# Designing a minibinder against bacterial ferritin

Our target is bacterial ferritin: MPQEYTLQQALRQAIQAKKDLRDFYLEVAEITEDPAGKKVLQRLCDEVGVNIGKFFKYYEKSDLGSLDEFLATLPDSKSVLLVELRRALDKNVHSRMARELAMREEKSMEESFRHAAKKMIDPLARNVFMEVADDAARHFAVIESEYEYQVTRVHESDVATYVRE

We start from this 82-residue minibinder: DKKEELRERLNEIRARHDGFDYELTDEEADELIEILRDFKELADDPFARKKYEIMREAIEEGTPEERRNAFEKLLFFAFFSD

Structure prediction before any mutation:
């Protein structure tokens, strides 16, 4: 840790990372044609918005404005997650790639936020990072379940001439 | 170990600045590019390597704000990811 890498610095980065993820789910939901898949993505988007709100409660700086103003800001053009989504979409890559990006990001966030929680002296801060990490783990499991369903359906269709299993 | 050495170098750069609205110097950007090269070489995961590459591009080619934001993301990633 930097000698004074503060709770406020960690909160600011966590807030921005979650904003990027929320924007990711919103964009993917908008282009998803399958109604069930779209609903899942919209719910994930909403839950990530709740995560941002939990962090915002402890964020003491005013540089992001209100929660509603912040959530309304344009997506960050330099977000790794959003840049990779845009590359996948520009190449007309299947929604499978978008889901793989989401799964990797949720896993990375879970691990990072649990690690950050372990380094927090403030018990309230520790609890918030752990609670949001638990949400990331649950989101990963939801997407993994949907990804396995989609892959299985594609494999069954593609493997119509092969042995299943 | 090498990762801890890299973290210490990041700390030293960050300690030169107050608040969230600072500007990195070109010398600091050059040092960050070297640090990112080393992190990228240490990474086994292709997705992690892509994250480091995008951060490097932002620091090398971005505006002062983009450069600073990439550095703050790198700090968080370096200290709290694996």
């Amino acid at each position: 840790m930097p000698q004074e890498y503060t709770l406020q610095q960690a909160l600011r980065q966590a807030i921005q990372a979650k904003k990027d993820l929320r924007d990711f789910y919103l964009e993917v939901a908008e282009i998803t044609e399958d109604p069930a898949g779209k609903k899942v993505l919209q719910r994930l988007c909403d839950e990530v918005g709740v995560n941002i709100g939990k962090f915002f409660k402890y964020y003491e700086k005013s540089d992001l404005g209100s929660l509603d103003e912040f959530l309304a800001t344009l997506p960050d053009s330099k977000s790794v997650l959003l840049v990779e989504l845009r590359r996948a979409l520009d190449k007309n890559v299947h929604s499978r790639m978008a889901r793989e990006l989401a799964m990797r990001e949720e896993k990375s966030m879970e691990e990072s936020f649990r690690h950050a929680a372990k380094k927090m002296i403030d018990p309230l801060a520790r609890n918030v990072f752990m609670e949001v990490a638990d949400d990331a783990a649950r989101h990963f499991a939801v997407i993994e379940s949907e990804y396995e369903y989609q892959v299985t359906r594609v494999h069954e269709s593609d493997v119509a001439t092969y042995v299943r299993e | 170990d090498k990762k801890e050495e890299l973290r210490e170098r990041l700390n030293e750069i960050r300690a030169r600045h107050d608040g969230f609205d600072y500007e990195l110097t070109d010398e600091e950007a050059d040092e960050l590019i070297e640090i990112l090269r080393d992190f990228k070489e240490l990474a086994d995961d292709p997705f992690a390597r892509k994250k480091y590459e995008i951060m490097r591009e932002a620091i090398e080619e971005g505006t002062p704000e983009e450069r600073r934001n990439a550095f703050e993301k790198l700090l968080f990633f370096a200290f709290f990811s694996d």

Every structure and every verdict on binding here is computed; none has been measured.

## The binder's first loop and fourth helix

We begin with A15E/F20D, and the modelled interaction gets weaker. Binder position 15, in helix 1, contributes little either way. But the loop residue F20 lies against target Q8, Q9, R12 and K61, whereas aspartate offers only a salt bridge to K61, probably a poor trade for a broad ring.

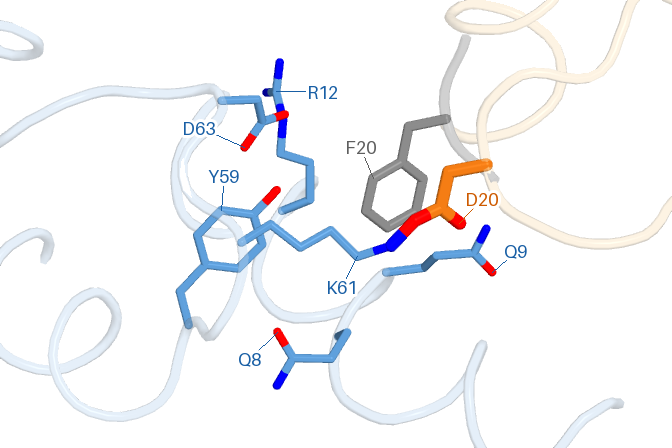
F20D beside target Q8, Q9, R12 and K61, with the old side chain gray, the new one orange and target residues blue. Here and below, any dashes link polar atoms that lie close in one sampled model; the text follows the consensus of the predictions, so the two can differ.

Next comes F79Y, which is more likely to bind, by the model. In helix 4, the phenylalanine rests on target M1 and P2. Tyrosine instead meets target Y5, and its backbone hydrogen-bonds to target K119, suggesting a better-seated helix end. This becomes the parent sequence.

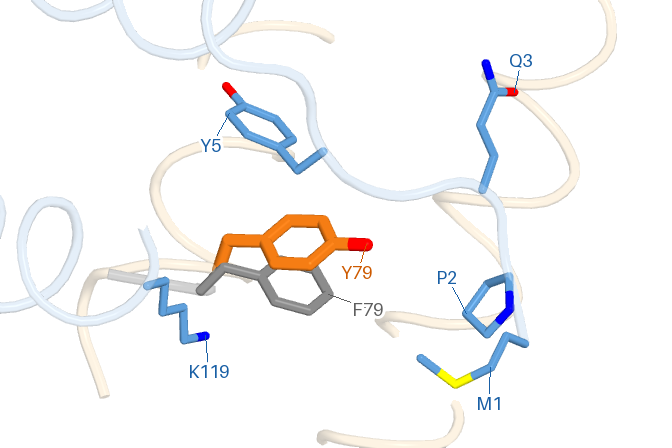
F79Y with target M1, P2, Y5 and K119.

## Around the target's H115 and K119

With F47W/A58M/F80Y/S81P, predicted binding falls sharply, and the model cannot place the binder reliably. In the parent sequence, F47 and A58 anchor helix 3, while F80 nestles among target Y5, S112, H115, A116 and K119. Larger side chains may crowd these sites, and proline may distort the neighboring backbone, but we cannot separate the effects.

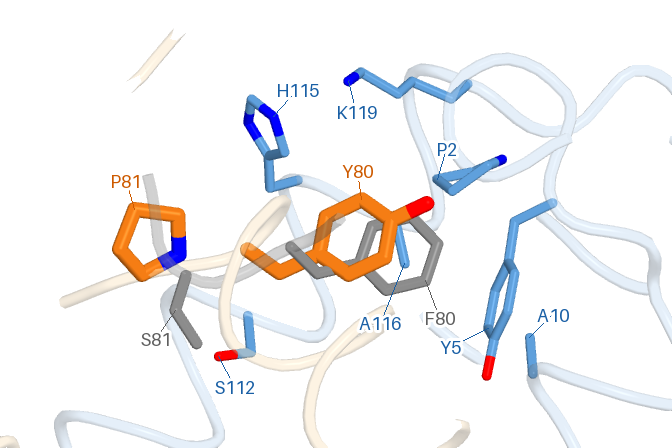
F80Y/S81P near target Y5, S112, H115, A116 and K119.

The candidate N11T/D45Y/K50A/F80T is much less likely to bind, by the model. Binder D45 and K50 give up salt bridges to target R104 and E84, respectively. Threonine at 80 hydrogen-bonds to target S112 but no longer reaches Y5, H115 or K119. Any of these losses could matter.

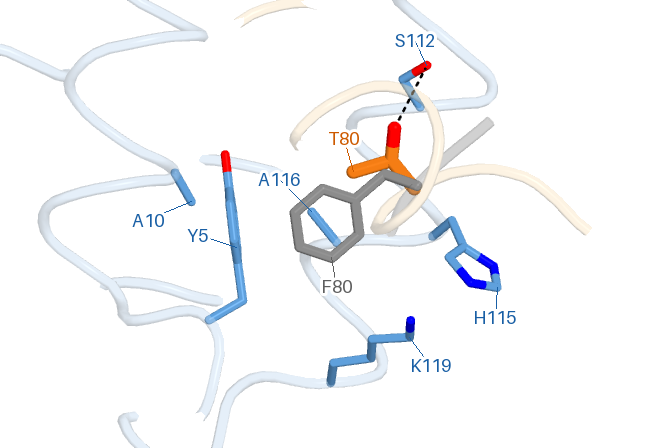
F80T among target Y5, S112, H115, A116 and K119.

For F20Q/F47Y/E66D/F80Y, the modelled interaction weakens. Both new tyrosines stay engaged, with binder Y47 hydrogen-bonding to target E105 and binder Y80 keeping much of the old ring's seat. However, binder Q20 only grazes target Q9, and the shorter binder D66 pulls back from target K78. Lost packing is a plausible cause.

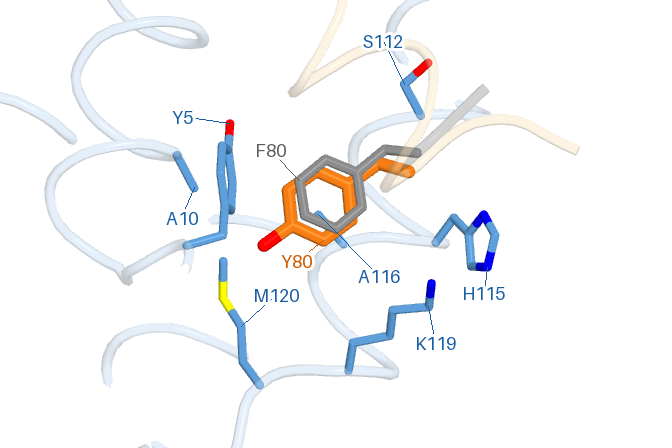
F80Y with target Y5, A10, H115, A116 and K119.

A15H/I54D/K73Q/F80K makes binding far less likely in the model, leaving no dependable pose. Binder I54 normally covers target K78, V80 and V83, and binder K73 pairs with target D76. The changes remove that pairing and put charges at two hydrophobic contact positions, 54 and 80, which is probably costly.

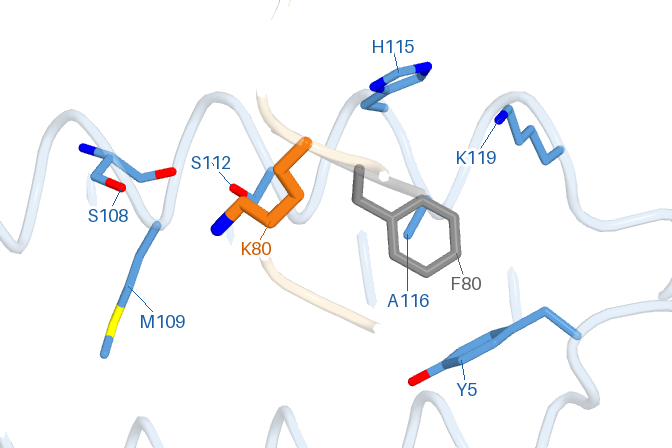
F80K, overlaid on the parent sequence's pose, near target Y5, H115, A116 and K119.

Now take F20D/K51A/Y79E/F80N: the modelled interaction gets much weaker. Polar contacts look appealing here, as binder D20 pairs with target K61, while binder E79 and N80 both bond to target K119. Yet three aromatic rings are gone, and neither 79 nor 80 touches target Y5. Exposed polar bonds compete with water and may not repay the lost packing.

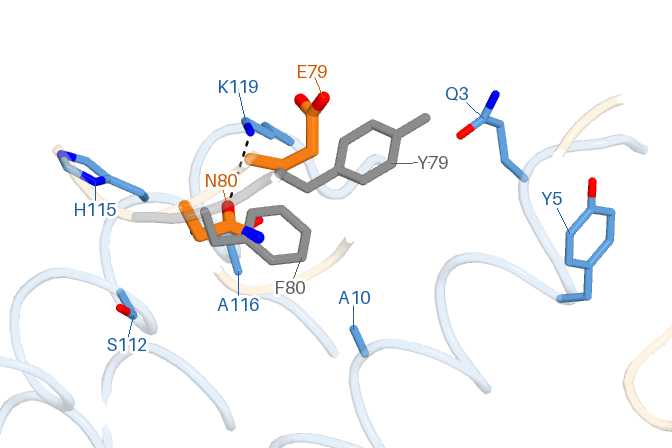
Y79E/F80N beside target Y5, S112, H115, A116 and K119.

## The binder's third helix

F47E/A58K is far less likely to bind, by the model, which settles on no clear arrangement. The changes remove binder F47's ring from target V80, E84, L101 and R104, and put a long, positive side chain where binder A58 meets target K78. Either could be responsible.

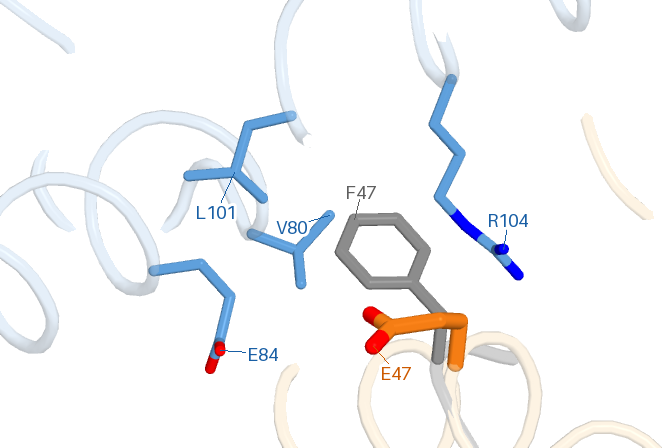
F47E, superimposed on the parent sequence's pose, with target V80, E84, L101 and R104.

A58F alone also brings a steep drop in predicted binding, with no trustworthy pose. Alanine fits against target K78, and I infer that there is little room for more. That would fit the methionine and lysine candidates too.

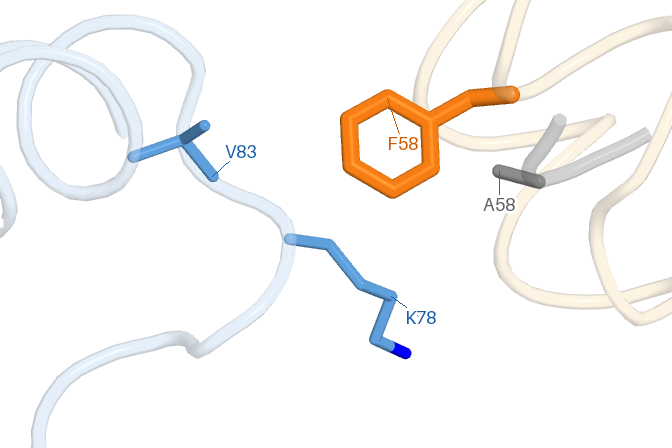
A58F next to target K78 and V83.

## The edges of the interface

With D21H, the modelled interaction gets weaker. The binder's loop aspartate sits near target D63, so removing its charge might seem helpful. Histidine merely brushes D63, and elsewhere binder F76 loses touch with target S112. The local contacts do not explain the decline.

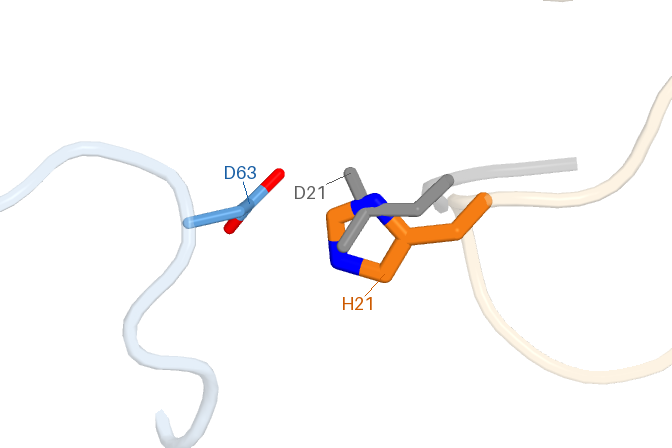
D21H beside target D63.

N69L is much less likely to bind, by the model, and its placement is uncertain. This helix 4 asparagine only skims target R12. The site may need a polar group, though so faint a contact cannot account for so large a drop.

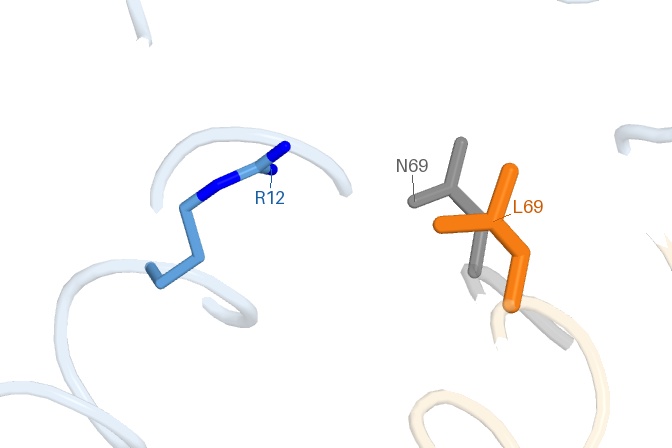
N69L near target R12.

A15V leaves predicted binding essentially unchanged. Alanine and valine both just graze target Q3, as we might expect at the rim, so the parent sequence stays.

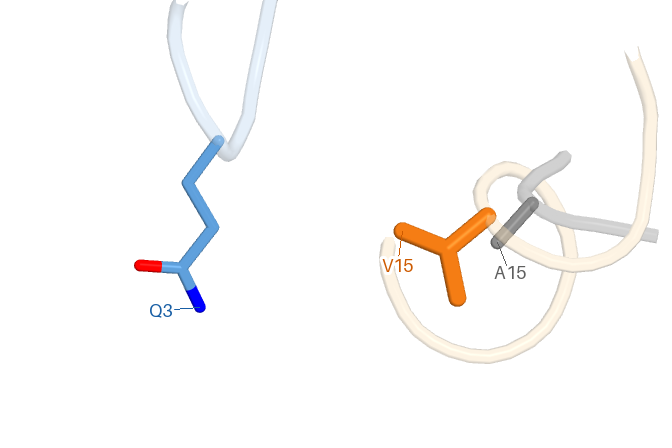
A15V near target Q3.

For Y79W/S81L, the modelled interaction is far weaker, with no reliable pose. Binder Y79 had been seated against target Y5, and binder S81 lightly touched target S112 and H115. Both replacements are bulkier, so crowding is possible at either position.

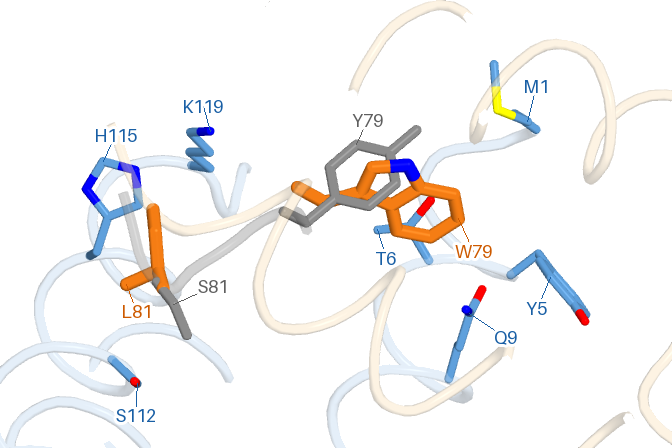
Y79W/S81L with target Y5, S112, H115 and K119.

## Facing the target's E84 and R104

The candidate A15S/F47Y is more likely to bind, by the model, and becomes the parent sequence. Binder S15 makes only glancing contact, with target M1, and binder Y47 keeps the phenylalanine's partners, target V80, E84, L101 and R104. A hydroxyl may suit those partly charged surroundings, but the contacts do not explain the gain, and F47Y also appeared in a weaker candidate.

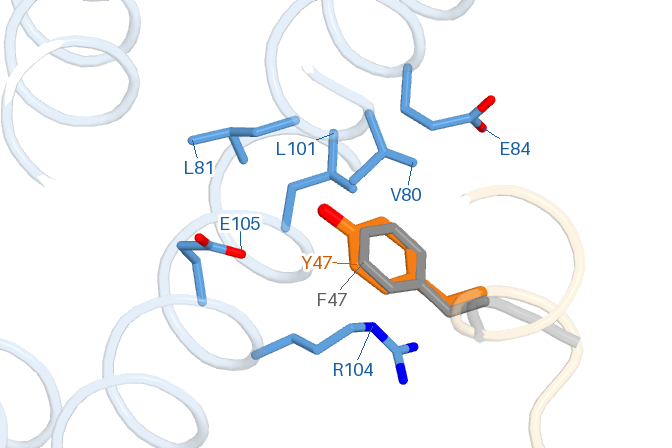
F47Y among target V80, E84, L101 and R104.

With R37E/Y47D/A48Q/F77Q, the modelled interaction gets stronger, and we carry all four changes forward. Binder D47 trades ring packing for a salt bridge to target R104, while the other three positions have no lasting target contact before or after. Binder E57 now pairs with target R87, although binder K50 loses its pairing with target E84.

A more negative binder may suit these arginines, but no single change earns the credit. Position 47 evidently can do without a ring, so the earlier F47E/A58K result may owe more to position 58.

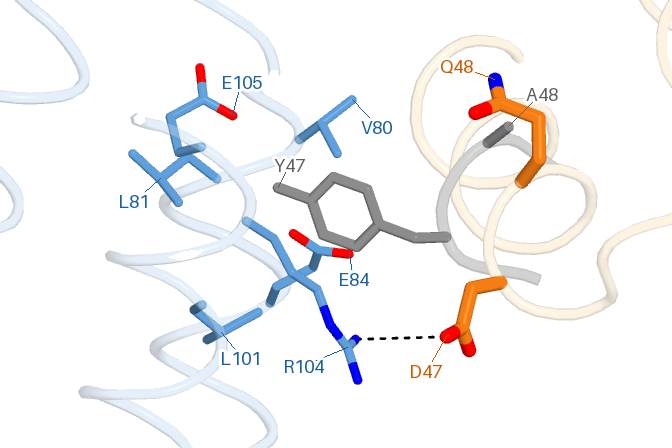
Y47D/A48Q near target V80, E84, L101 and R104.

## The fourth helix against the target's Y5

S15H/E66Q/F80H/S81Q is about as likely to bind as the parent sequence, by the model, and is not adopted. Binder Q66 sheds a like-charge encounter with target D76 and hydrogen-bonds to target S77, while binder Q81 bonds to target S108. Binder H80 keeps a ring against target Y5 and A116 but lets go of H115 and K119. Gains and losses may cancel.

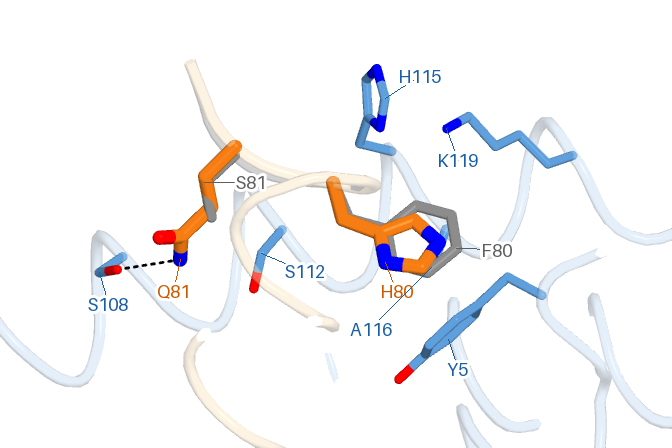
F80H/S81Q with target Y5, S108, S112, H115 and A116.

K51M/F76V makes the modelled interaction much weaker. Binder F76 spans target Y5, A10, Q13 and F113, whereas valine reaches only Q13. In helix 3, binder M51 keeps the lysine's contact with target V80 but loses E84. I suspect the vacated aromatic pocket, though neither change is tested alone.

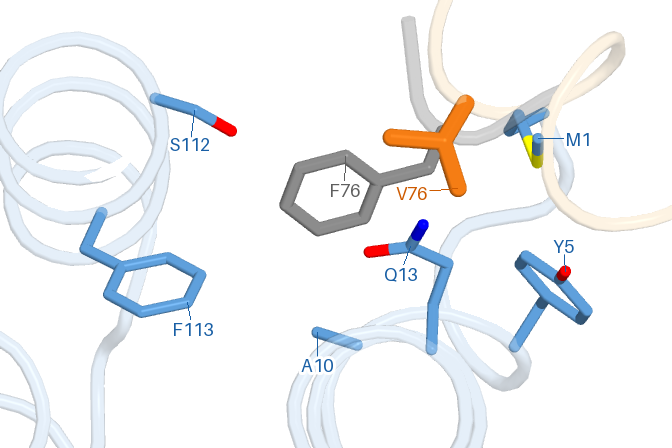
F76V with target Y5, A10, Q13 and F113.

## What this target wants

The best design carries A15S/R37E/F47D/A48Q/F77Q/F79Y. It has a confidently modelled interface and is predicted to be far more likely to bind than the start: DKKEELRERLNEIRSRHDGFDYELTDEEADELIEILEDFKELADDPDQRKKYEIMREAIEEGTPEERRNAFEKLLFQAYFSD

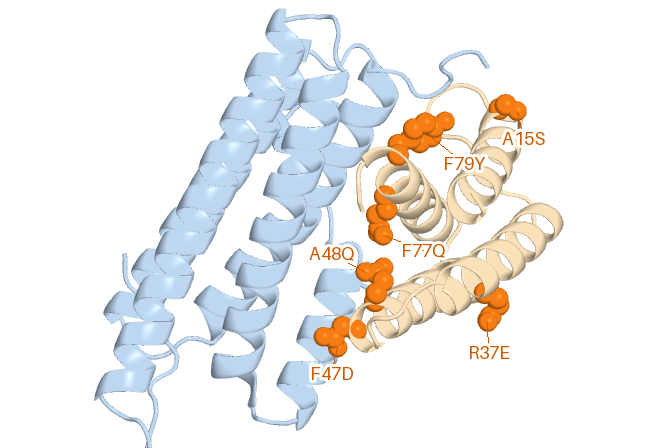
The final complex, with the target pale blue, the binder pale orange and side chains that differ from the start as orange spheres.

The predictions favor an aromatic cluster on binder helix 4: F76 against target A10, Q13 and F113, Y79 against target Y5, and F80 against target Y5, H115, A116 and K119. Histidine at 80 is tolerated alongside other changes. They also favor keeping binder F20 spread across target Q8, Q9, R12, Y59 and K61.

Along helix 3, the favored pattern is hydrophobic I54 over target V80 and V83, small A58 by target K78, and acidic D47 and E57 facing target R104 and R87. Binder N69, which in the final model touches target Q16 and hydrogen-bonds to target D76, is best retained, as is binder D21. Position 15 looks permissive.

The predictions discourage bulk at 58, leucine at 69, and replacing the rings at 20, 76, 79 or 80 with small or charged side chains. Much of that evidence comes from combined changes, so the overall pattern is firmer than the case for any one of those rings.